Single substitutions in a minibinder against a Rhodobacterales nuclease

A lone histidine, able both to form hydrogen bonds and to pack as a flat ring, distinguished the site examined on a nuclease from Rhodobacterales. It lay among strands rich in aliphatic and small polar residues, bordered by loops carrying several charges.

The target sequence, which may be one domain of the protein, was: MIRAAALALCAAAPAAAQDVVCLGTAPNWSLRITGDTARLRTTREIDFDIPHRARAEGRDWPRALTLIGLRDSAVVVLDRLQCDAHPVTAHVLTQRGTTPILLTGCCEVVR

The starting design, an 80-residue helical minibinder, was: QVAAVEIKFKFRKYKNPKEFLKRFQRQEKFLEAFLDALKKRRKYDDDDEDLKSLEEAIEEALKDYKQLQKLLKKEIKKRQ

Predicted starting complex, target first:
Amino acid sequence: MIRAAALALCAAAPAAAQDVVCLGTAPNWSLRITGDTARLRTTREIDFDIPHRARAEGRDWPRALTLIGLRDSAVVVLDRLQCDAHPVTAHVLTQRGTTPILLTGCCEVVR
Amino acid sequence: QVAAVEIKFKFRKYKNPKEFLKRFQRQEKFLEAFLDALKKRRKYDDDDEDLKSLEEAIEEALKDYKQLQKLLKKEIKKRQ
């Protein structure tokens, strides 16, 4: 009984379903942001909640995300800036012990 | 705009908010150093509007970090 049903693509989920996947090199690292959670992979995998987000007033980009895990924290800054073949640039600011770590890389927004 | 009100709910699930407060304070210092480095780099790459926008987002994050630390301090006080 399914006819040439109109494709109501406008019913696509709101932006709340977006994932952001970021990658970097030297060393290899990855970050996956899903909703209000994130997973950072370097030599270890670290899970975070994202309890806070900031953006410039009146703009949708750049976005600064505060990542808090059980034993770790980070700030991720995402900007809609071309990064090689990808539309988004990421900077991950974190620390290991007392040593600051800055990871940079390129991201794509999925969904 | 203040997402700080929405954050207080999540702070209750952390068993050791004093440790998270320490991490935010250290992260704030590193974020300030990152911002300083960006400003020096932008001068080298002159006219880079992308770096300027990044600096502005970092400044907004630092502003929000002050609010987050206030909320964490309130939560720590409540648990005493």

All structures and binding effects described here were computed, and none was measured. Each step made one substitution in the current lead, the best design up to that point. The starting design could not be placed reliably on the target.

Step 1 made the substitution Asp50His in binder helix 3, where the aspartate had no assignable contacts. Predicted binding was essentially unchanged, and the starting design remained the current lead. Removing the negative charge left the binder's placement uncertain.

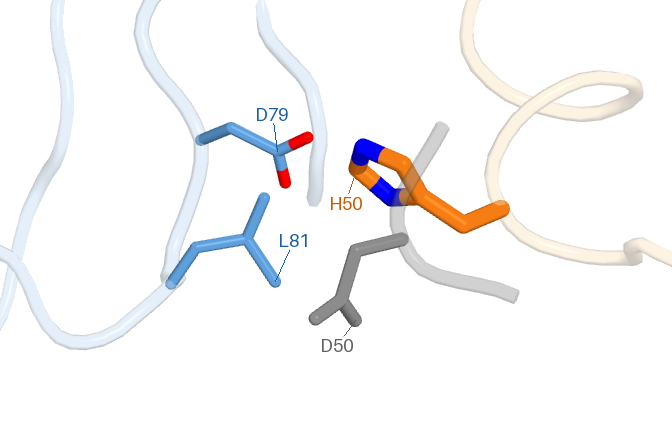
Asp50His is shown with target Asp79 and Leu81, with the old side chain in gray, the new one in orange and target residues in blue. Throughout, dashed lines are the polar contacts of just the one model drawn; only those that persist from model to model count as bonds in the text.

Step 2, Tyr65Phe, removed the hydroxyl from a helix 3 tyrosine whose partners were undefined. This was predicted to weaken binding, and the tyrosine was kept. The hydroxyl may have served as a hydrogen-bonding group, although neither model was reliable enough to show it.

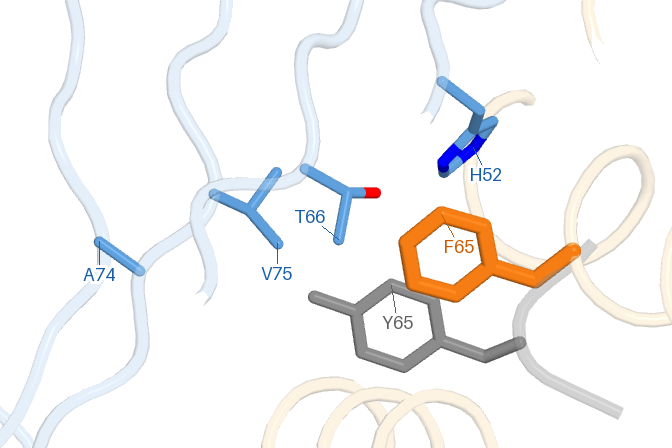
Tyr65Phe is shown with target His52, Thr66, Ala74 and Val75.

In step 3, Phe11Tyr added a hydroxyl to a helix 1 ring, also without known partners. It had little effect on predicted binding and was not adopted. The complex remained poorly defined, but the position appeared to tolerate a similar aromatic residue.

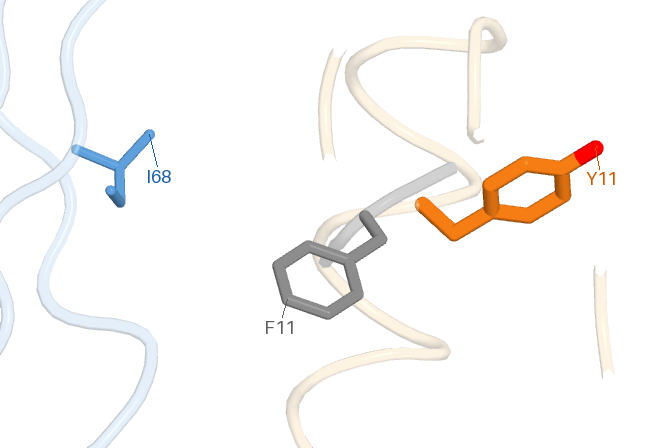
Phe11Tyr is shown with target Ile68.

Step 4 tested Arg23Trp in helix 2, exchanging a flexible, positive side chain with no established contacts for a bulky ring. The substitution was predicted to weaken binding and was discarded. With no dependable pose, loss of charge could not be distinguished from added bulk as the cause.

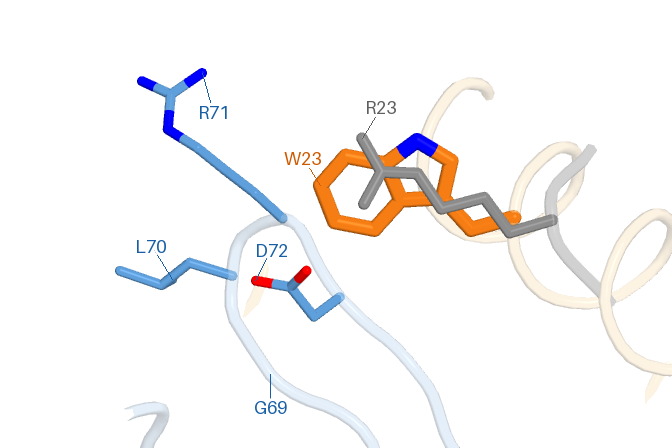
Arg23Trp is shown with target Gly69, Leu70, Arg71 and Asp72, with the old binder laid onto the new pose.

Step 5 introduced Leu54His at a helix 3 leucine whose contacts were unresolved. Modelled binding weakened, so the leucine stayed. The variant could not be placed reliably either, and no contact explained the result.

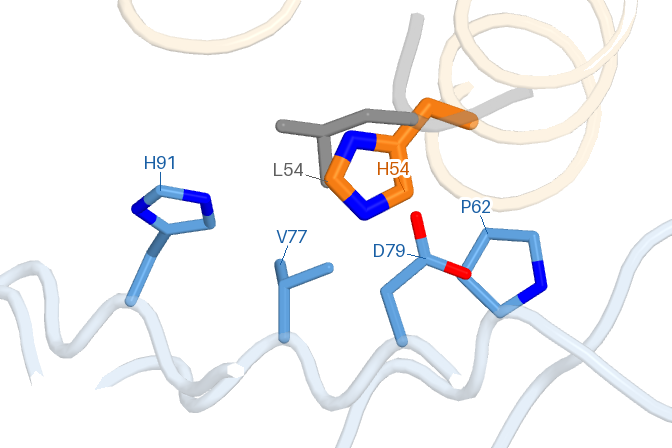
Leu54His is shown with target Pro62, Val77, Asp79 and His91.

In step 6, Ala57Gln lengthened a small helix 3 side chain with no defined partner. This was predicted to weaken binding and was set aside. The position may have had little room for glutamine, but the uncertain pose left that a conjecture.

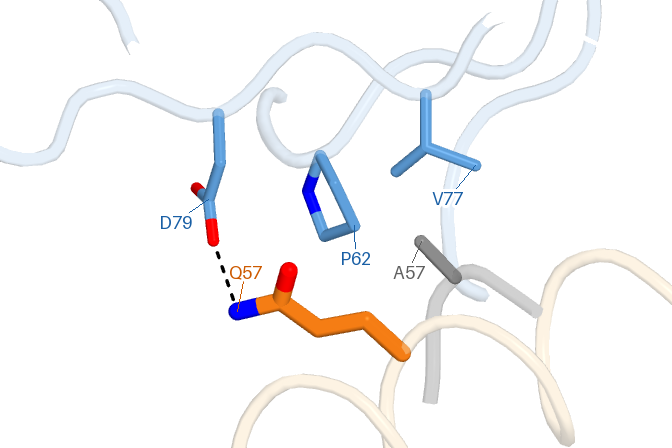
Ala57Gln is shown with target Pro62, Val77 and Asp79.

Step 7, Tyr14Val, replaced a tyrosine in a binder loop, again without assignable contacts, with a small branched residue. It was predicted to strengthen binding, and the variant became the current lead. The binder now took a well-defined position, with Val14 grazing target Leu70. A compact nonpolar side chain may have fitted beside that leucine more easily than tyrosine, though so light a contact did not fully explain the gain.

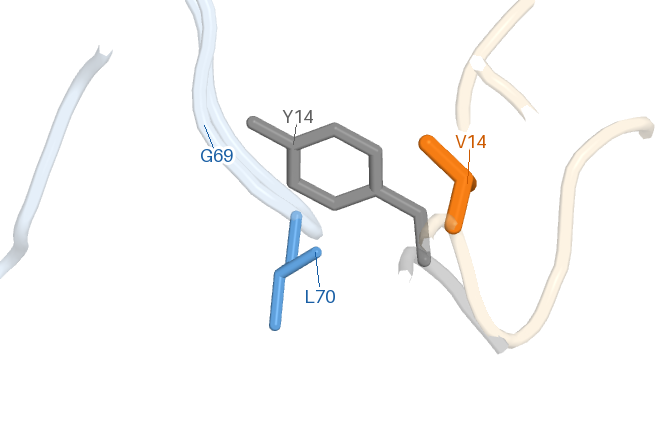
Tyr14Val is shown with target Gly69 and Leu70, with the old binder laid onto the new pose.

Step 8 made Leu54Gln in helix 3, where the leucine rested against target Pro62. Predicted binding stayed about the same, and the current lead was retained. Gln54 lay against the same proline, suggesting that its methylene groups could stand in for leucine. The rigid histidine of step 5 may have been harder to accommodate, although it was tested in a different background.

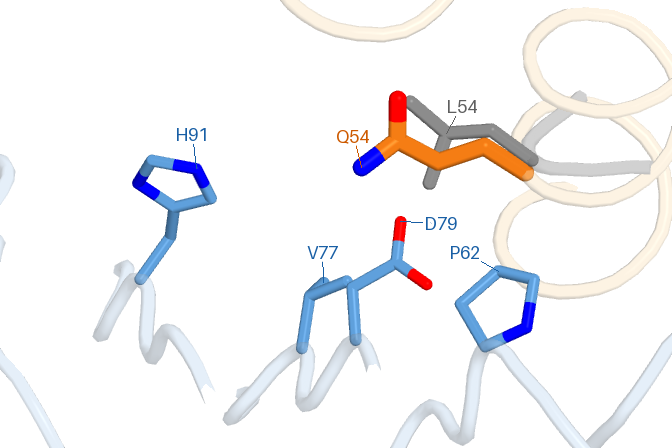
Leu54Gln is shown with target Pro62, Val77, Asp79 and His91.

In step 9, Ala61Gln enlarged a helix 3 alanine that lightly touched target Ala64 and Val75. The change was predicted to weaken binding and was dropped. The variant lost its defined pose, plausibly because a long polar side chain did not fit where the helix approached these small nonpolar residues.

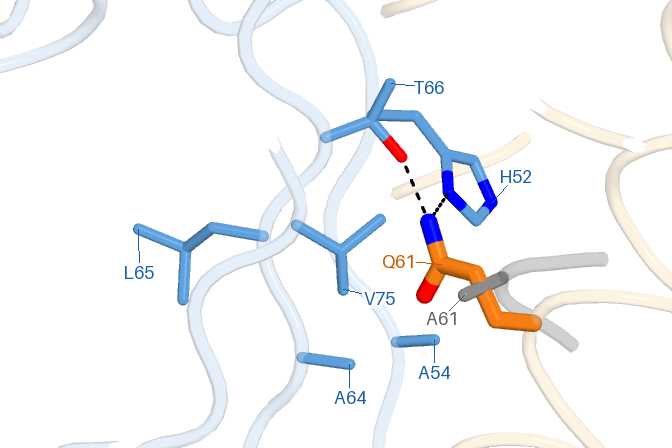
Ala61Gln is shown with target His52, Ala54, Ala64, Leu65, Thr66 and Val75.

Step 10 tested Phe11Val in helix 1, where the ring made marginal contact with target Ile68. Computed binding weakened, and phenylalanine was kept. No reliable placement was found with valine. Since the lost contact was slight and tyrosine had been tolerated, the ring may have mattered mainly for supporting the binder's own fold.

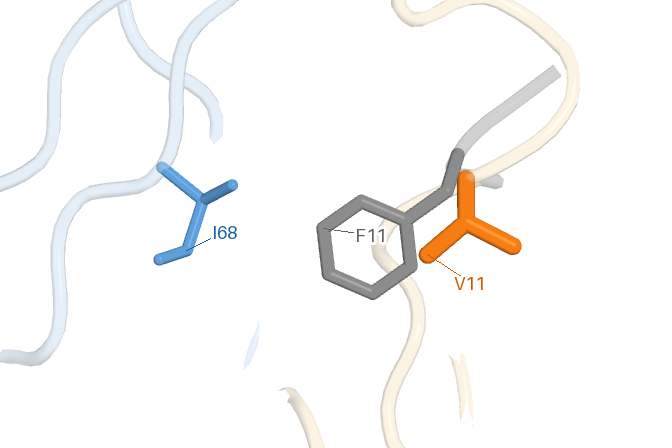
Phe11Val is shown with target Ile68, with the variant laid onto the earlier design's pose.

Step 11, Gln27Arg, altered a helix 2 glutamine that hydrogen-bonded to the backbone of target Leu93 and lay against Thr94. Arginine was predicted to weaken binding and was not retained. The pose became uncertain. Glutamine probably had a suitable reach for the strand backbone, which a longer, charged side chain could not reproduce.

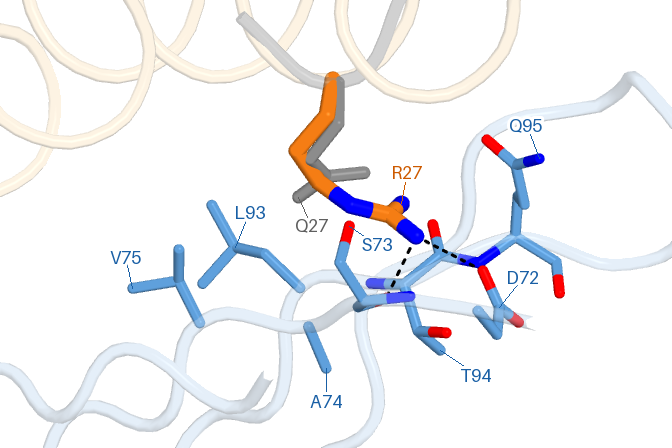
Gln27Arg is shown with target Asp72 to Val75 and Leu93 to Gln95.

In step 12, Arg23Ala truncated a helix 2 arginine that formed a salt bridge with target Asp72 and hydrogen bonds to the backbone of target Arg71 and Gly97. Its own backbone bonded to target Gln95. The truncation was predicted to weaken binding, and the arginine stayed. The variant had no settled pose. Neither alanine nor the earlier tryptophan supplied a positive group with several hydrogen-bond donors, which likely accounted for both results.

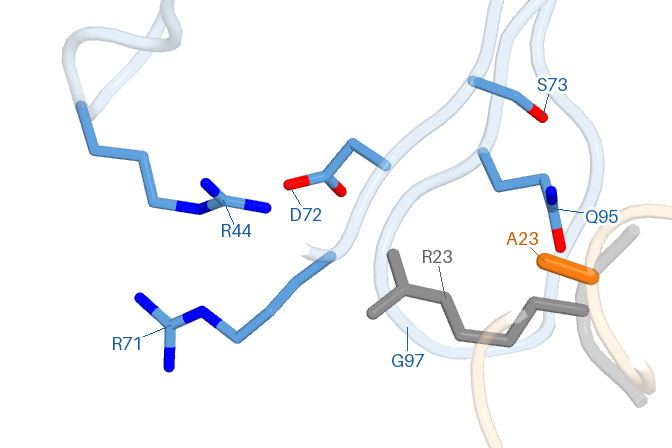
Arg23Ala is shown with target Arg71, Asp72, Gln95 and Gly97, with the variant laid onto the earlier design's pose.

Step 13 made Leu68Val in helix 3, where the leucine brushed target Pro51, Thr66 and Ile68. Predicted binding weakened, leaving the current lead in place. The variant could not be positioned with confidence. Valine's shorter reach and lower helix propensity may each have contributed.

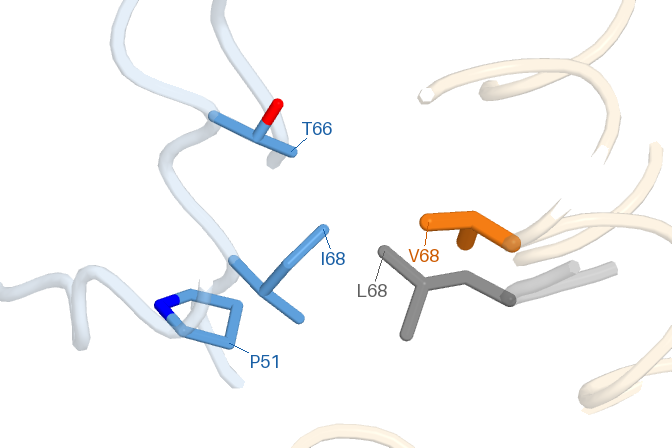
Leu68Val is shown with target Pro51, Thr66 and Ile68.

Step 14, Phe30Leu, replaced a helix 2 ring seated against target Leu93 and Pro100. It was predicted to weaken binding and was rejected. The complex was no longer well defined, suggesting that this nonpolar patch favored a broad, flat ring over a smaller aliphatic group.

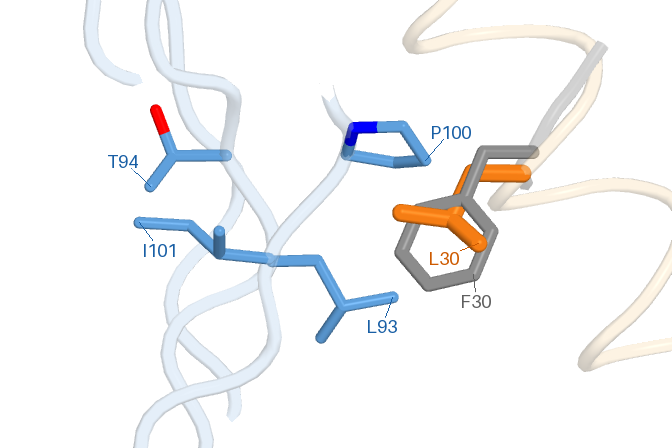
Phe30Leu is shown with target Leu93, Thr94, Pro100 and Ile101.

In step 15, Val2Trp changed a residue in the binder's N-terminal loop that had no persistent contact with the target. The substitution was predicted to strengthen binding greatly and joined Val14 in the current lead. Trp2 packed against target His52. The large indole probably reached a surface that valine could not, extending the interface to the end of the chain.

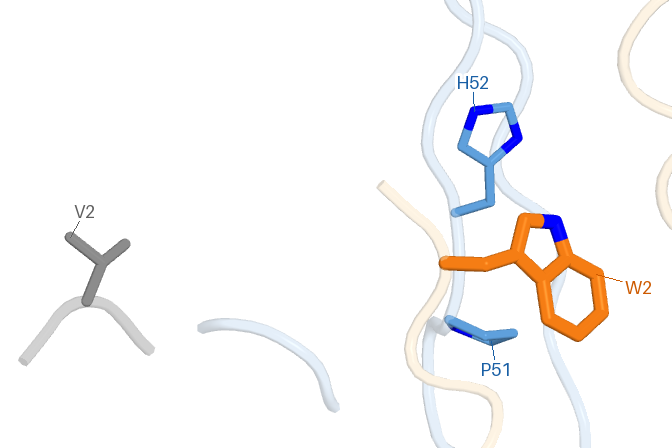
Val2Trp is shown with target Pro51 and His52, with the old binder laid onto the new pose.

Step 16 tested Asp64Phe in helix 3, where the aspartate both hydrogen-bonded to and packed against target His52 and Thr66. Phenylalanine was predicted to strengthen binding and was carried forward. It gave up those hydrogen bonds but covered target Pro51, His52 and Thr66. Elsewhere, binder Gln1 gained a hydrogen bond to the backbone of target Arg53, and Trp2 gained packing against target Asp49 and a backbone-to-backbone hydrogen bond with target Pro51. Binder Ala61 lost its contact with target Val75. Burying a ring here probably cost less than burying a charge, and it may also have helped seat the binder's N-terminus.

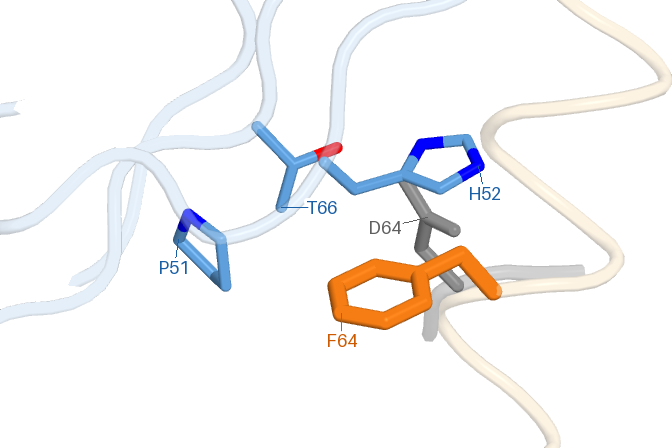
Asp64Phe is shown with target Pro51, His52 and Thr66.

Step 17, Glu56Tyr, replaced a helix 3 glutamate lying against target Ala56. No appreciable change in binding was predicted, so the glutamate remained. Tyr56 touched target Arg55 as well as Ala56. Binder Ser53 gained contact with target Pro62, binder Ala57 shifted from target Arg55 to Ala54, and binder Phe20 lost contact with target Ile68. These gains and losses may have cancelled.

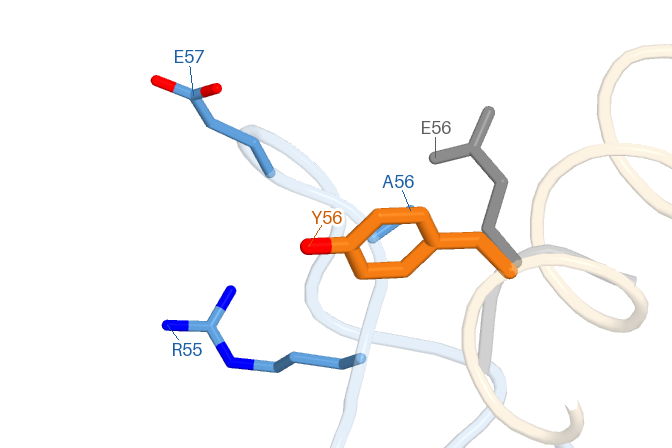
Glu56Tyr is shown with target Arg55, Ala56 and Glu57.

In step 18, Glu60Tyr made the same exchange one helical turn along, where the glutamate packed against target Ala54. This was predicted to weaken binding severely and was discarded. Tyr60 found no lasting contact, and binder Phe24 lost its packing against target Ser73. The ring may have disturbed how the helices sat on the target, but these contact changes did not explain the size of the effect.

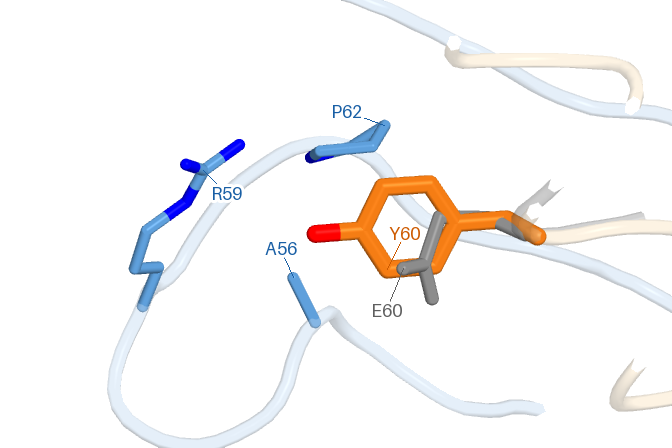
Glu60Tyr is shown with target Ala56, Arg59 and Pro62, with the old binder laid onto the new pose.

Step 19 introduced Phe11Arg at the helix 1 ring that skimmed target Ile68. Modelled binding weakened, and the current lead stood. Arg11 made no stable contact with the target. Binder Val5 gained packing against target Pro51, and binder Arg23 gained hydrogen bonds to the backbone of target Gly69 and Leu70, but Gln1 and Trp2 lost the contacts acquired in step 16. Together with the tyrosine and valine results, this suggested that an aromatic residue at position 11 helped hold the binder's N-terminal region in place.

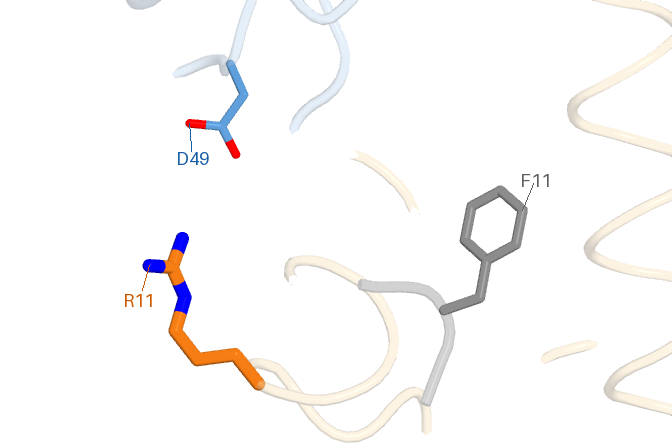
Phe11Arg is shown with target Asp49, with the old binder laid onto the new pose.

The best design overall carried Tyr14Val, Val2Trp and Asp64Phe. It was predicted to bind far more strongly than the starting design, and its interface was modelled with confidence.

Its sequence was: QWAAVEIKFKFRKVKNPKEFLKRFQRQEKFLEAFLDALKKRRKYDDDDEDLKSLEEAIEEALKFYKQLQKLLKKEIKKRQ

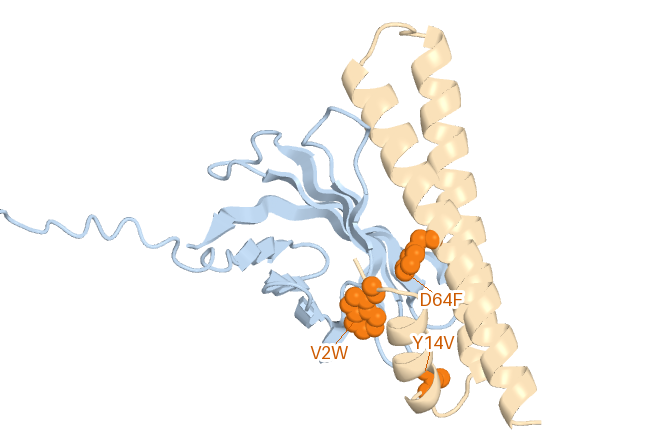
The whole final complex is shown with the target in pale blue, the binder in pale orange and the substituted side chains Trp2, Val14 and Phe64 as orange spheres.

The predictions favored aromatic side chains around target Pro51 and His52, supplied by tryptophan at binder position 2 and phenylalanine at 64. In the final model, Trp2 lay against target Asp49 and Pro51, while Gln1 and Phe64 covered the histidine. Beside target Leu70, a compact valine at position 14 was preferred to tyrosine.

On helix 2, the predictions favored arginine at 23 for target Asp72 and the nearby backbone, glutamine at 27 for the backbone of target Leu93, and phenylalanine at 30 for the patch around target Leu93 and Pro100. Binder Phe20, Phe24, Leu31 and Phe34 added nonpolar packing but were not varied. On helix 3, tyrosine was preferred at 65, where the final model showed a hydrogen bond to target Ser73, along with leucine at 68, glutamate at 60 and alanine at 57 and 61. Binder Glu49 and Asp50 formed salt bridges with target Arg59, although their value was not tested in a well-defined complex. Position 54 tolerated glutamine and position 56 tolerated tyrosine, without predicted benefit.

The predictions disfavored losing the aromatic ring at binder position 11 or 30, replacing the hydrogen-bonding groups at 23, 27 or 65, and shortening the leucine at 68. They also argued against histidine at 54, glutamine at 57 or 61 and, most strongly, tyrosine at 60.